The target was a putative Lrp-like transcriptional regulator from Snodgrassella, possibly a single domain of it: MIERFTVAEHYPSEQFITIYMDNSRFAEFEQLVSSFAAVQAIYKITGDGCYFIHASFAVQELEQFLQQITLYARYKVNHSLRKVL

The starting binder was a nanobody, numbered here sequentially rather than by an antibody scheme: QVQLQESGGGLVQPGGSLRLSCAASGSIYSIFLMGWYRQTPGNQRELVATITSDGRKNYADSLKGRFTISRENAENTVYLQMNSLKPEDTAIYYCKYVDSRGDLALIGYWGQGTQVTVSS

Folding the sequences together gives this model.
Amino acid sequence: MIERFTVAEHYPSEQFITIYMDNSRFAEFEQLVSSFAAVQAIYKITGDGCYFIHASFAVQELEQFLQQITLYARYKVNHSLRKVL
Amino acid sequence: QVQLQESGGGLVQPGGSLRLSCAASGSIYSIFLMGWYRQTPGNQRELVATITSDGRKNYADSLKGRFTISRENAENTVYLQMNSLKPEDTAIYYCKYVDSRGDLALIGYWGQGTQVTVSS
């Protein structure tokens, strides 16, 4: 029996958040985002947006996070539906 | 890969003190931020304190004044001084290290955690 499969298969969805900065407070933004436990990685990106955030917030935690970052940026949230690999 | 080694946890009476330490080693590019978080069963990990590479500190509002975060500039080590401990401080304390990977990404790494138990 492999109990770990059951726990892993019922995780909340992960989020992939594209960030569009509205001001030049990049260092403050990076520090704020990095302080959230659910944030796994922040990438500086080319093309669409300024940053790409990989996170695993619970629903209410995500709402609080998004409220705080509106001081710096607009955003687009993509939720994972199922982890394939 | 980055490895984090926490130490300093244990059992302590209410009103007591503990000092946690966390040493980061391995393939480190540039420290962006280090911090302490704690978790009780059934709850999300919550922020305790963070410190940036240039020494700026941030604390959870409820813990201000009792806990102090610090780091050794010449070493990749962060400390949490915990004073006036209360039973509600009982938790697993996790160290987090955020590495700046060549100006392209900030990547978070976690320690395995150290138990702090405050009971009479």

The site combined a target helix bearing Glu30, Gln31, Ser34 and Ser35, a loop including Phe36, Ala37 and Val39, and a strand from Gln40 to Lys44. The binder's CDR3 ran along the strand, CDR1 and CDR2 met the helix, and framework Tyr37 and Trp110 rested against the target's Ala37. Every structure and outcome here was computed, not measured in an assay. Each trial was compared with the best design so far, the baseline.

Trial 1 made p.Leu106Pro in CDR3, where leucine packed against target Glu30 and Ile42 and formed a backbone hydrogen bond with Ile42. Modelled with the target, the variant was seemingly a weaker binder. It had no reliable placement. Proline lacks an amide hydrogen and constrains the backbone, which probably disrupted pairing with the strand.

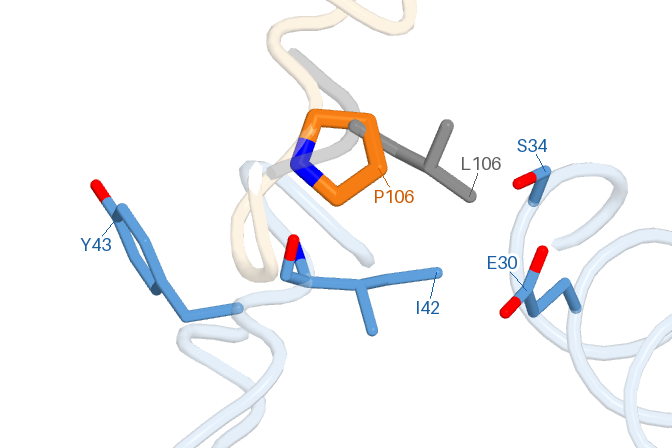
The p.Leu106Pro variant laid onto the baseline pose near target Glu30 and Ile42, with the old side chain gray, the new one orange and target residues blue. In every panel, a dashed line is a polar contact in that particular model; the description keeps to bonds found in a majority of the models.

Trial 2 combined p.Arg56Lys and p.Gly108Leu. In CDR2, Arg56 hydrogen-bonded to target Gln31; in CDR3, Gly108 made a backbone hydrogen bond with target Gln40. The pair was predicted to weaken binding, and the pose became uncertain. Leucine may have crowded the strand, although the lysine's effect could not be separated.

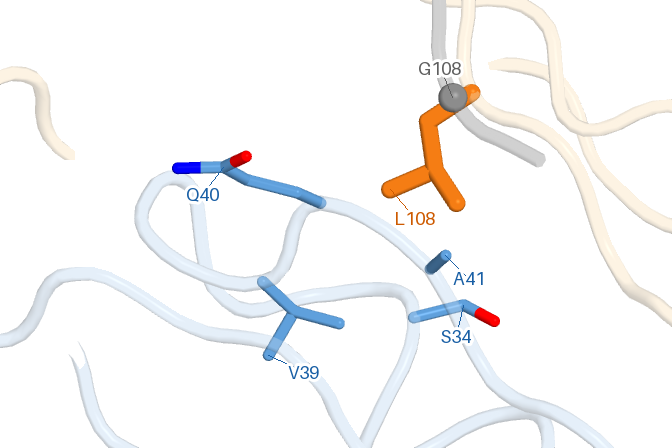
Close-up of p.Gly108Leu with target Val39, Gln40 and Ala41.

Trial 3 made p.Thr50Ile at a CDR2 position with no consistent target contact. Checked in silico, it looked like a wash, so the baseline stood. Isoleucine only grazed target Gln31 and Ser35, perhaps too lightly to matter.

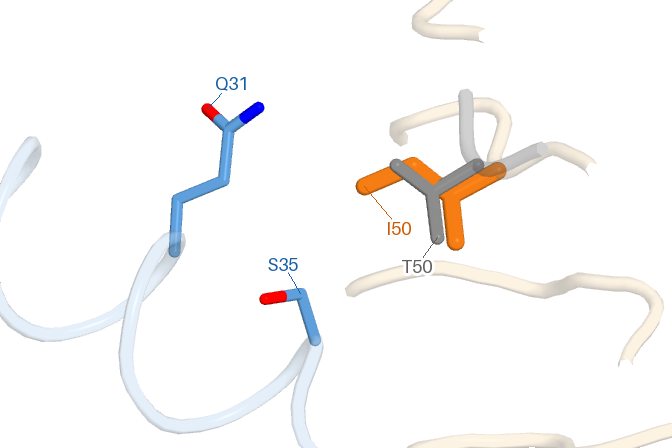
Close-up of p.Thr50Ile with target Gln31 and Ser35.

Trial 4 paired p.Val98Thr and p.Leu106Met in CDR3. Val98 lay against target Ser34, and Leu106 against target Glu30 and Ile42. The modelled variant appeared to bind more weakly and found no dependable pose. Threonine adds polarity and methionine flexibility, so either might have loosened the packing.

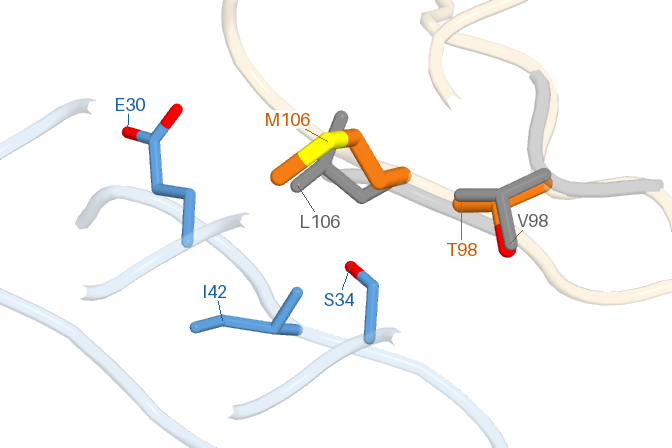
Close-up of p.Val98Thr and p.Leu106Met with target Glu30, Ser34 and Ile42.

Trial 5 brought p.Leu33Ala and p.Thr52Gly. CDR1's Leu33 brushed target Gln31 and Ser34, while CDR2's Thr52 leaned on that Gln31. Predicted binding fell, and the complex was poorly defined. Both edits trimmed side chains, plausibly leaving less surface against the helix.

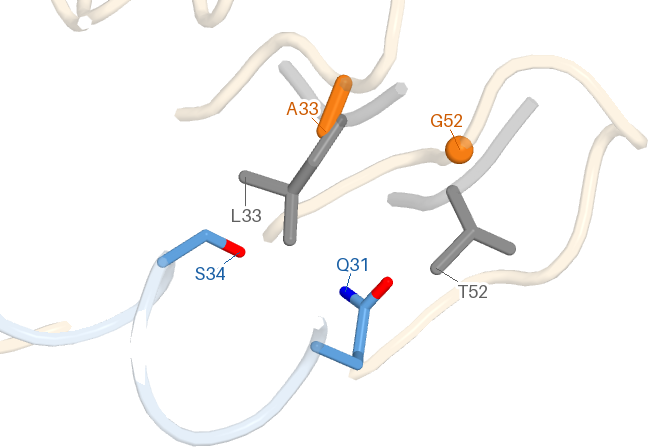
Close-up of p.Leu33Ala and p.Thr52Gly with target Gln31 and Ser34.

Trial 6 made p.Leu106Arg alone, replacing the leucine beside target Glu30 and Ile42. In silico, this looked like a downgrade. No convincing pose emerged. Although arginine could in principle pair with the glutamate, the spot apparently suited a compact hydrophobic group better than a long, charged one.

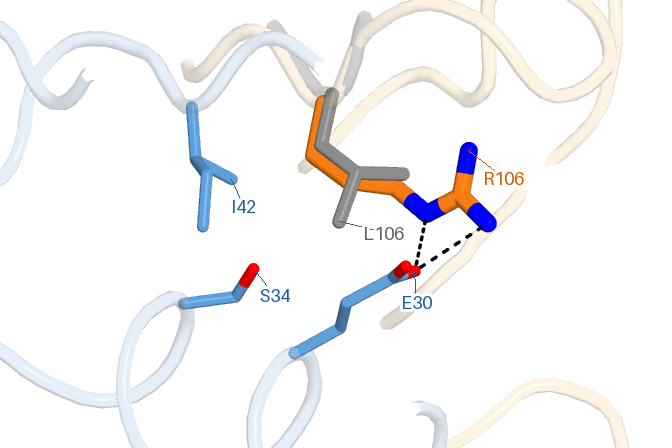
Close-up of p.Leu106Arg with target Glu30, Ser34 and Ile42.

Trial 7 joined p.Thr50Leu, at a position lacking steady contact, with p.Leu106Met, at the contact with target Glu30 and Ile42. The variant was seemingly a weaker binder in the model and could not be placed reliably. Methionine had now featured in two setbacks, making it suspect, though never in isolation.

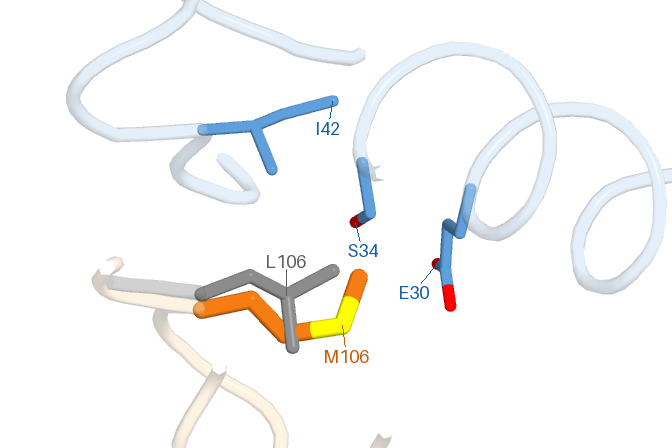
Close-up of p.Leu106Met with target Glu30, Ser34 and Ile42.

Trial 8 made p.Leu104Thr and p.Gly108Ala in CDR3, where the old residues formed backbone hydrogen bonds with target Lys44 and Gln40, respectively. Together they were predicted to strengthen binding, and the variant became the baseline. Both bonds survived and Ala108 added packing against target Gln40, although binder Lys96 lost its hydrogen bond to the backbone of target Val39. Threonine favors extended strands, and alanine is less flexible than glycine while still small, so either may have steadied the pairing.

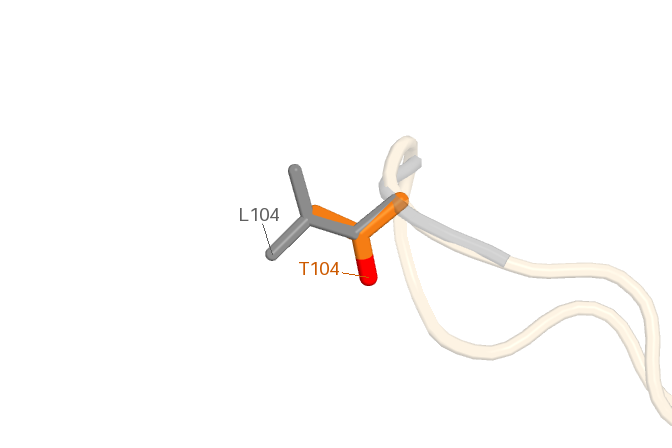
Close-up of p.Leu104Thr, with no target residue near enough to draw.

Trial 9 combined p.Asp103Ser and p.Leu106Val. CDR3's Asp103 just reached target Lys44, and Leu106 still sat against target Glu30 and Ile42. The computed result was a large downgrade, without a trustworthy pose. Valine may have been too short for leucine's space, and serine gave up a possible attraction to the lysine.

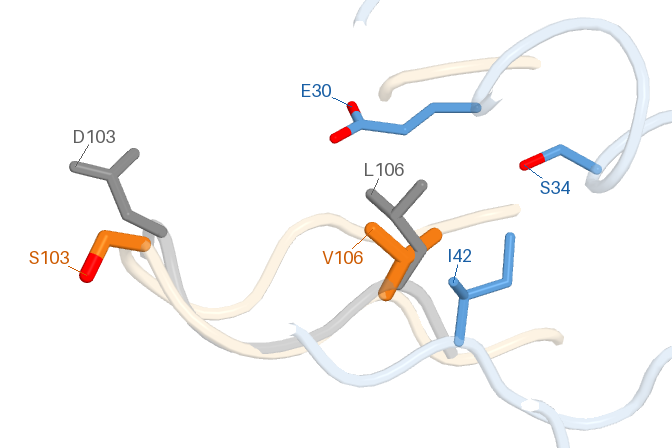
The p.Asp103Ser and p.Leu106Val variant laid onto the baseline pose near target Glu30, Ser34 and Ile42.

Trial 10 made p.Val98Arg and p.Leu106Glu. Val98 now only skimmed target Ser34, while Leu106 kept its contacts with target Glu30 and Ile42. The modelled variant seemed a far weaker binder, and its position was unresolved. The new glutamate could have repelled the target's Glu30, and arginine may have been too bulky beside the helix.

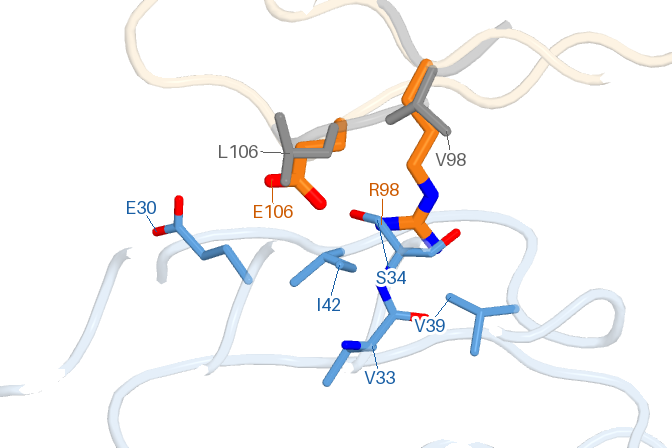
The p.Val98Arg and p.Leu106Glu variant laid onto the baseline pose near target Glu30, Ser34 and Ile42.

Trial 11 made p.Asp99Ile at a CDR3 residue with no persistent target contact. The edit was predicted to strengthen binding and joined the baseline. Isoleucine made no steady contact either, so the contacts did not explain the gain. An effect on the loop's shape or charge was possible.

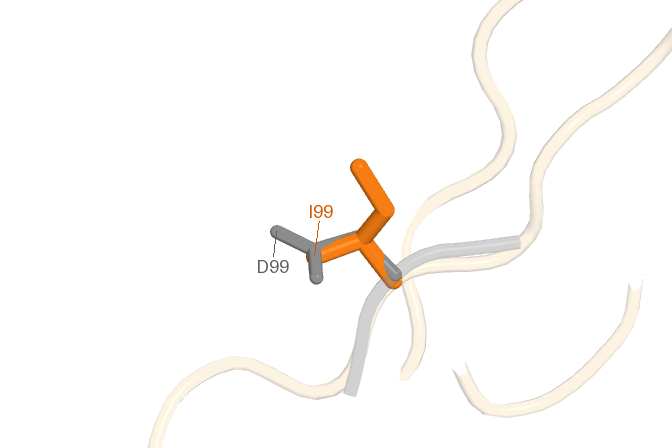
Close-up of p.Asp99Ile, with no target residue near enough to draw.

Trial 12 paired p.Thr104Asp and p.Ala105Asp. Thr104 held the backbone hydrogen bond with target Lys44, and Ala105 rested on target Tyr43. In silico, the pair looked like a steep downgrade, with no credible pose. Aspartate is a poor strand former, and two adjacent charges may have upset both the pairing and the contact with the aromatic ring.

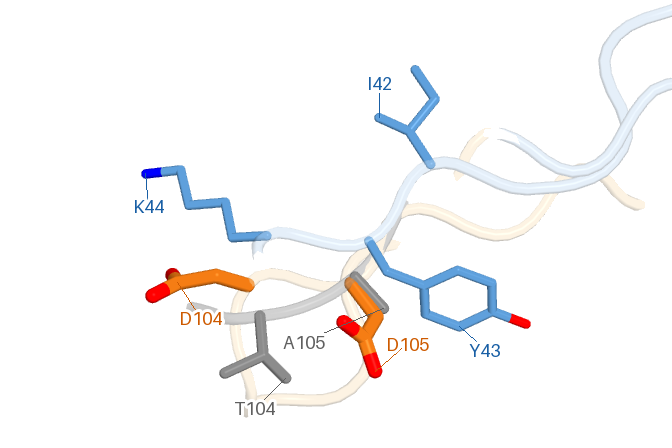
Close-up of p.Thr104Asp and p.Ala105Asp with target Ile42, Tyr43 and Lys44.

Trial 13 made p.Phe32Ser and p.Leu33Val in CDR1. Phe32 covered target Glu30, Gln31 and Ser34, and Leu33 lightly touched the latter two. As modelled, the variant was seemingly a much weaker binder. It settled into no clear pose. Losing the broad aromatic contact was the likelier cause, though valine may have contributed.

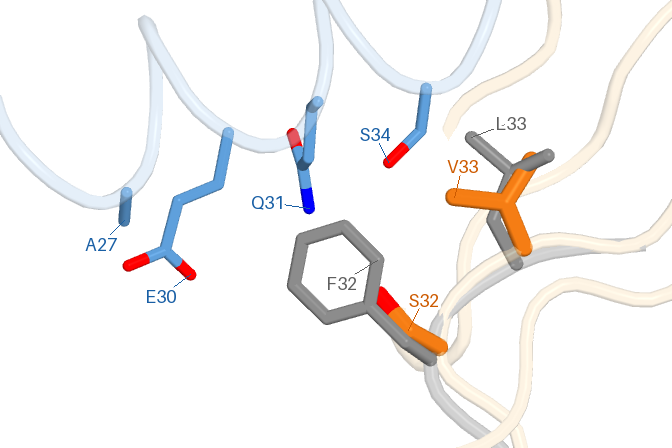
Close-up of p.Phe32Ser and p.Leu33Val with target Glu30, Gln31 and Ser34.

Trial 14 combined p.Arg56Thr and p.Ser100Arg. By then Arg56 only grazed target Gln31, and CDR3's Ser100 had no regular contact. The edits were predicted to strengthen binding, and both were carried forward. Thr56 made no steady contact, while Arg100 just reached target Glu30. Binder Leu33 and Thr50 gained packing against target Ser34 and Ser35, respectively. Closer seating on the helix or attraction to the glutamate might explain the gain, but neither edit was tested alone.

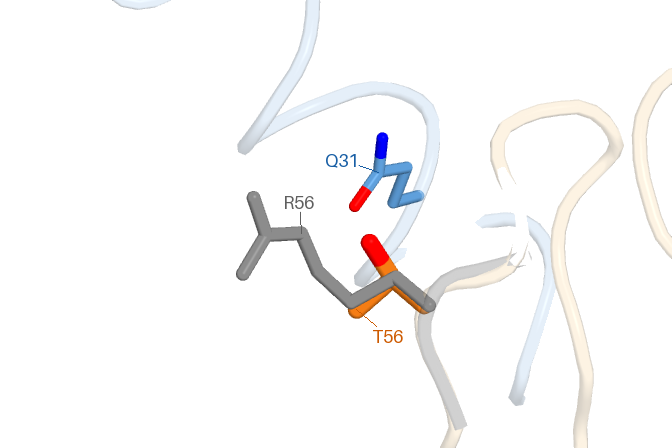
Close-up of p.Arg56Thr with target Gln31.

Trial 15 made p.Leu106Val and p.Ile107Leu. Leu106 contacted target Glu30 and Ile42, and Ile107 lay against target Ala41 and Tyr43. Checked computationally, this was a large downgrade, and the pose became unreliable. Both replacements were hydrophobic, suggesting that length or branching also mattered along this strand.

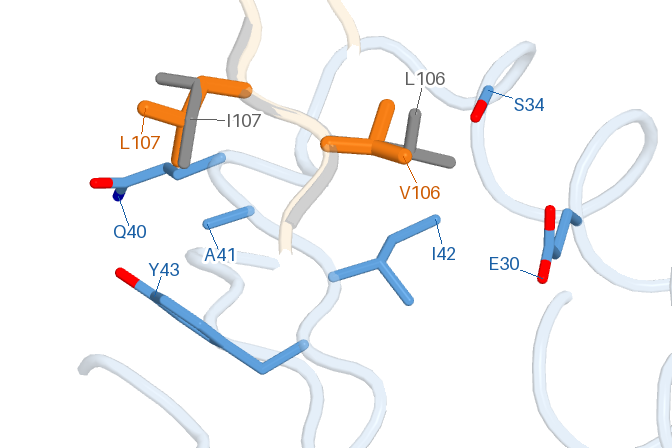
Close-up of p.Leu106Val and p.Ile107Leu with target Glu30, Ala41, Ile42 and Tyr43.

Trial 16 made p.Lys57Ile at a CDR2 position without lasting target contact. The modelled variant seemed no different as a binder and was not kept. Isoleucine also stayed clear of the target, which probably explained the indifference, although binder Thr50 lost its packing against target Ser35.

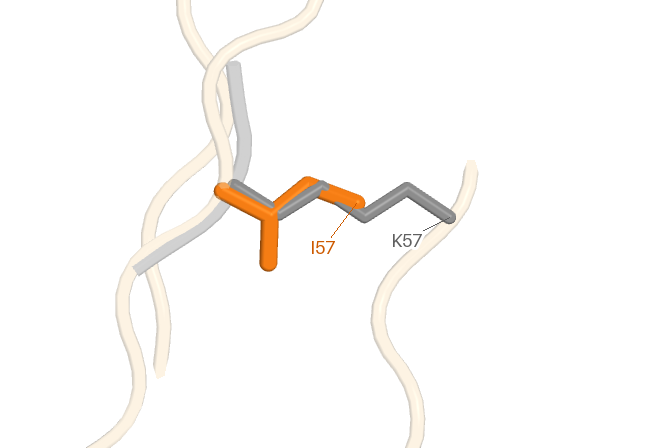
Close-up of p.Lys57Ile, with no target residue near enough to draw.

Trial 17 paired p.Lys57Ile with p.Arg101Tyr in CDR3; neither old residue consistently touched the target. Predicted binding stayed about the same, as did the baseline. Neither replacement made steady contact. Binder Arg100 gained a salt bridge with target Glu30, but this apparently brought no net benefit.

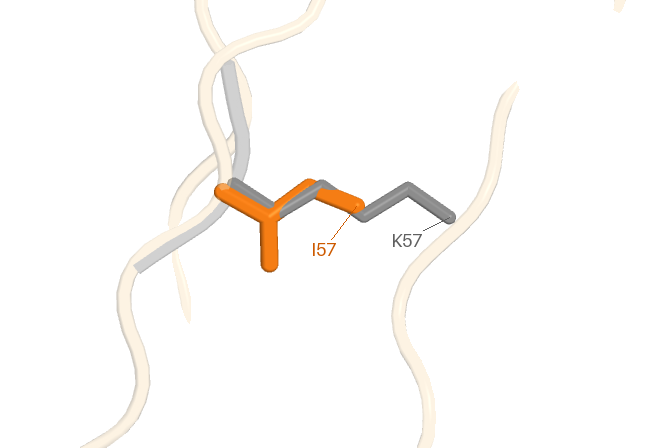
Close-up of p.Lys57Ile in this variant, with no target residue near enough to draw.

Trial 18 made p.Thr50Pro and p.Asp54Gly in CDR2. Thr50 now rested against target Ser35, while Asp54 had no stable contact. In silico, the pair looked like a severe downgrade and yielded no reliable pose. Proline may have distorted the strand supporting CDR2, and glycine may have loosened the loop.

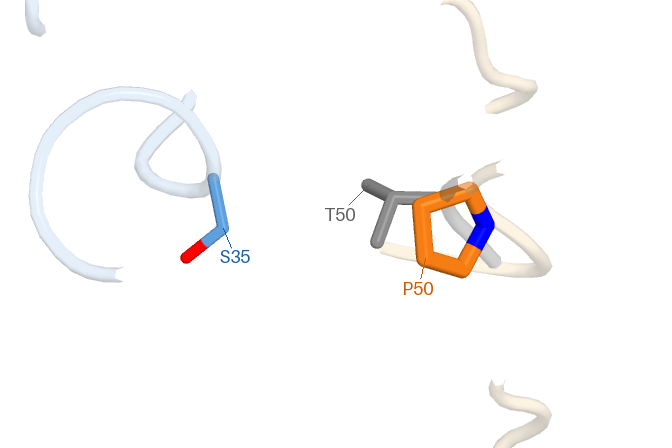
Close-up of p.Thr50Pro with target Ser35.

The best design overall came from trial 14 and carried p.Arg56Thr, p.Asp99Ile, p.Ser100Arg, p.Leu104Thr and p.Gly108Ala. It was predicted to bind far better than the starting nanobody, with moderate confidence in the modelled interface. Its sequence was: QVQLQESGGGLVQPGGSLRLSCAASGSIYSIFLMGWYRQTPGNQRELVATITSDGTKNYADSLKGRFTISRENAENTVYLQMNSLKPEDTAIYYCKYVIRRGDTALIAYWGQGTQVTVSS

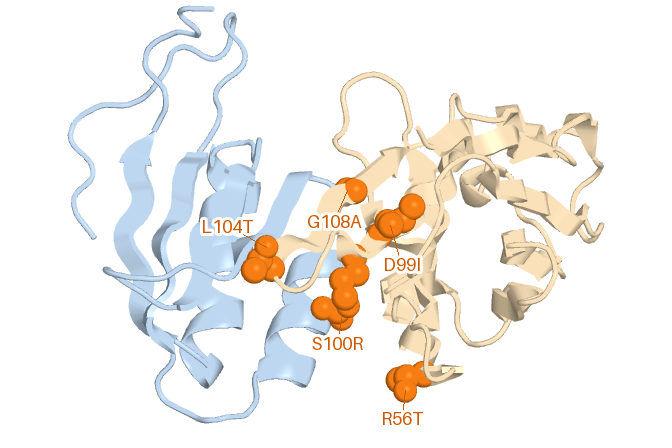
The whole final complex, with the target pale blue, the binder pale orange and side chains that differ from the start as orange spheres.

The predictions favored a CDR3 that paired with the target's strand, with binder residues 104, 106 and 108 making backbone hydrogen bonds to target Lys44, Ile42 and Gln40. Leucine at 106 had the clearest support: every variant replacing it fared worse, although only proline and arginine were tested alone. Threonine at 104 and a small alanine at 108 were favored as a pair, with nonpolar Ala105 and Ile107 against target Tyr43.

Against the target's helix, the favored binder offered aromatic Phe32, aliphatic Leu33 and Val98, and compact Thr50 and Thr52. Its Tyr37 and Lys96 hydrogen-bonded to the target's backbone between Ser34 and Phe36, and its Trp110 covered target Ala37. Isoleucine at binder position 99 helped without steady contact, and Thr56 with Arg100 helped jointly.

The predictions argued against proline or arginine at binder position 106. On the weaker evidence of paired edits, they also discouraged acidic residues at 104 to 106, bulk at 108, proline at 50 and shrinking the side chains at 32, 33 and 52 that covered the target's helix.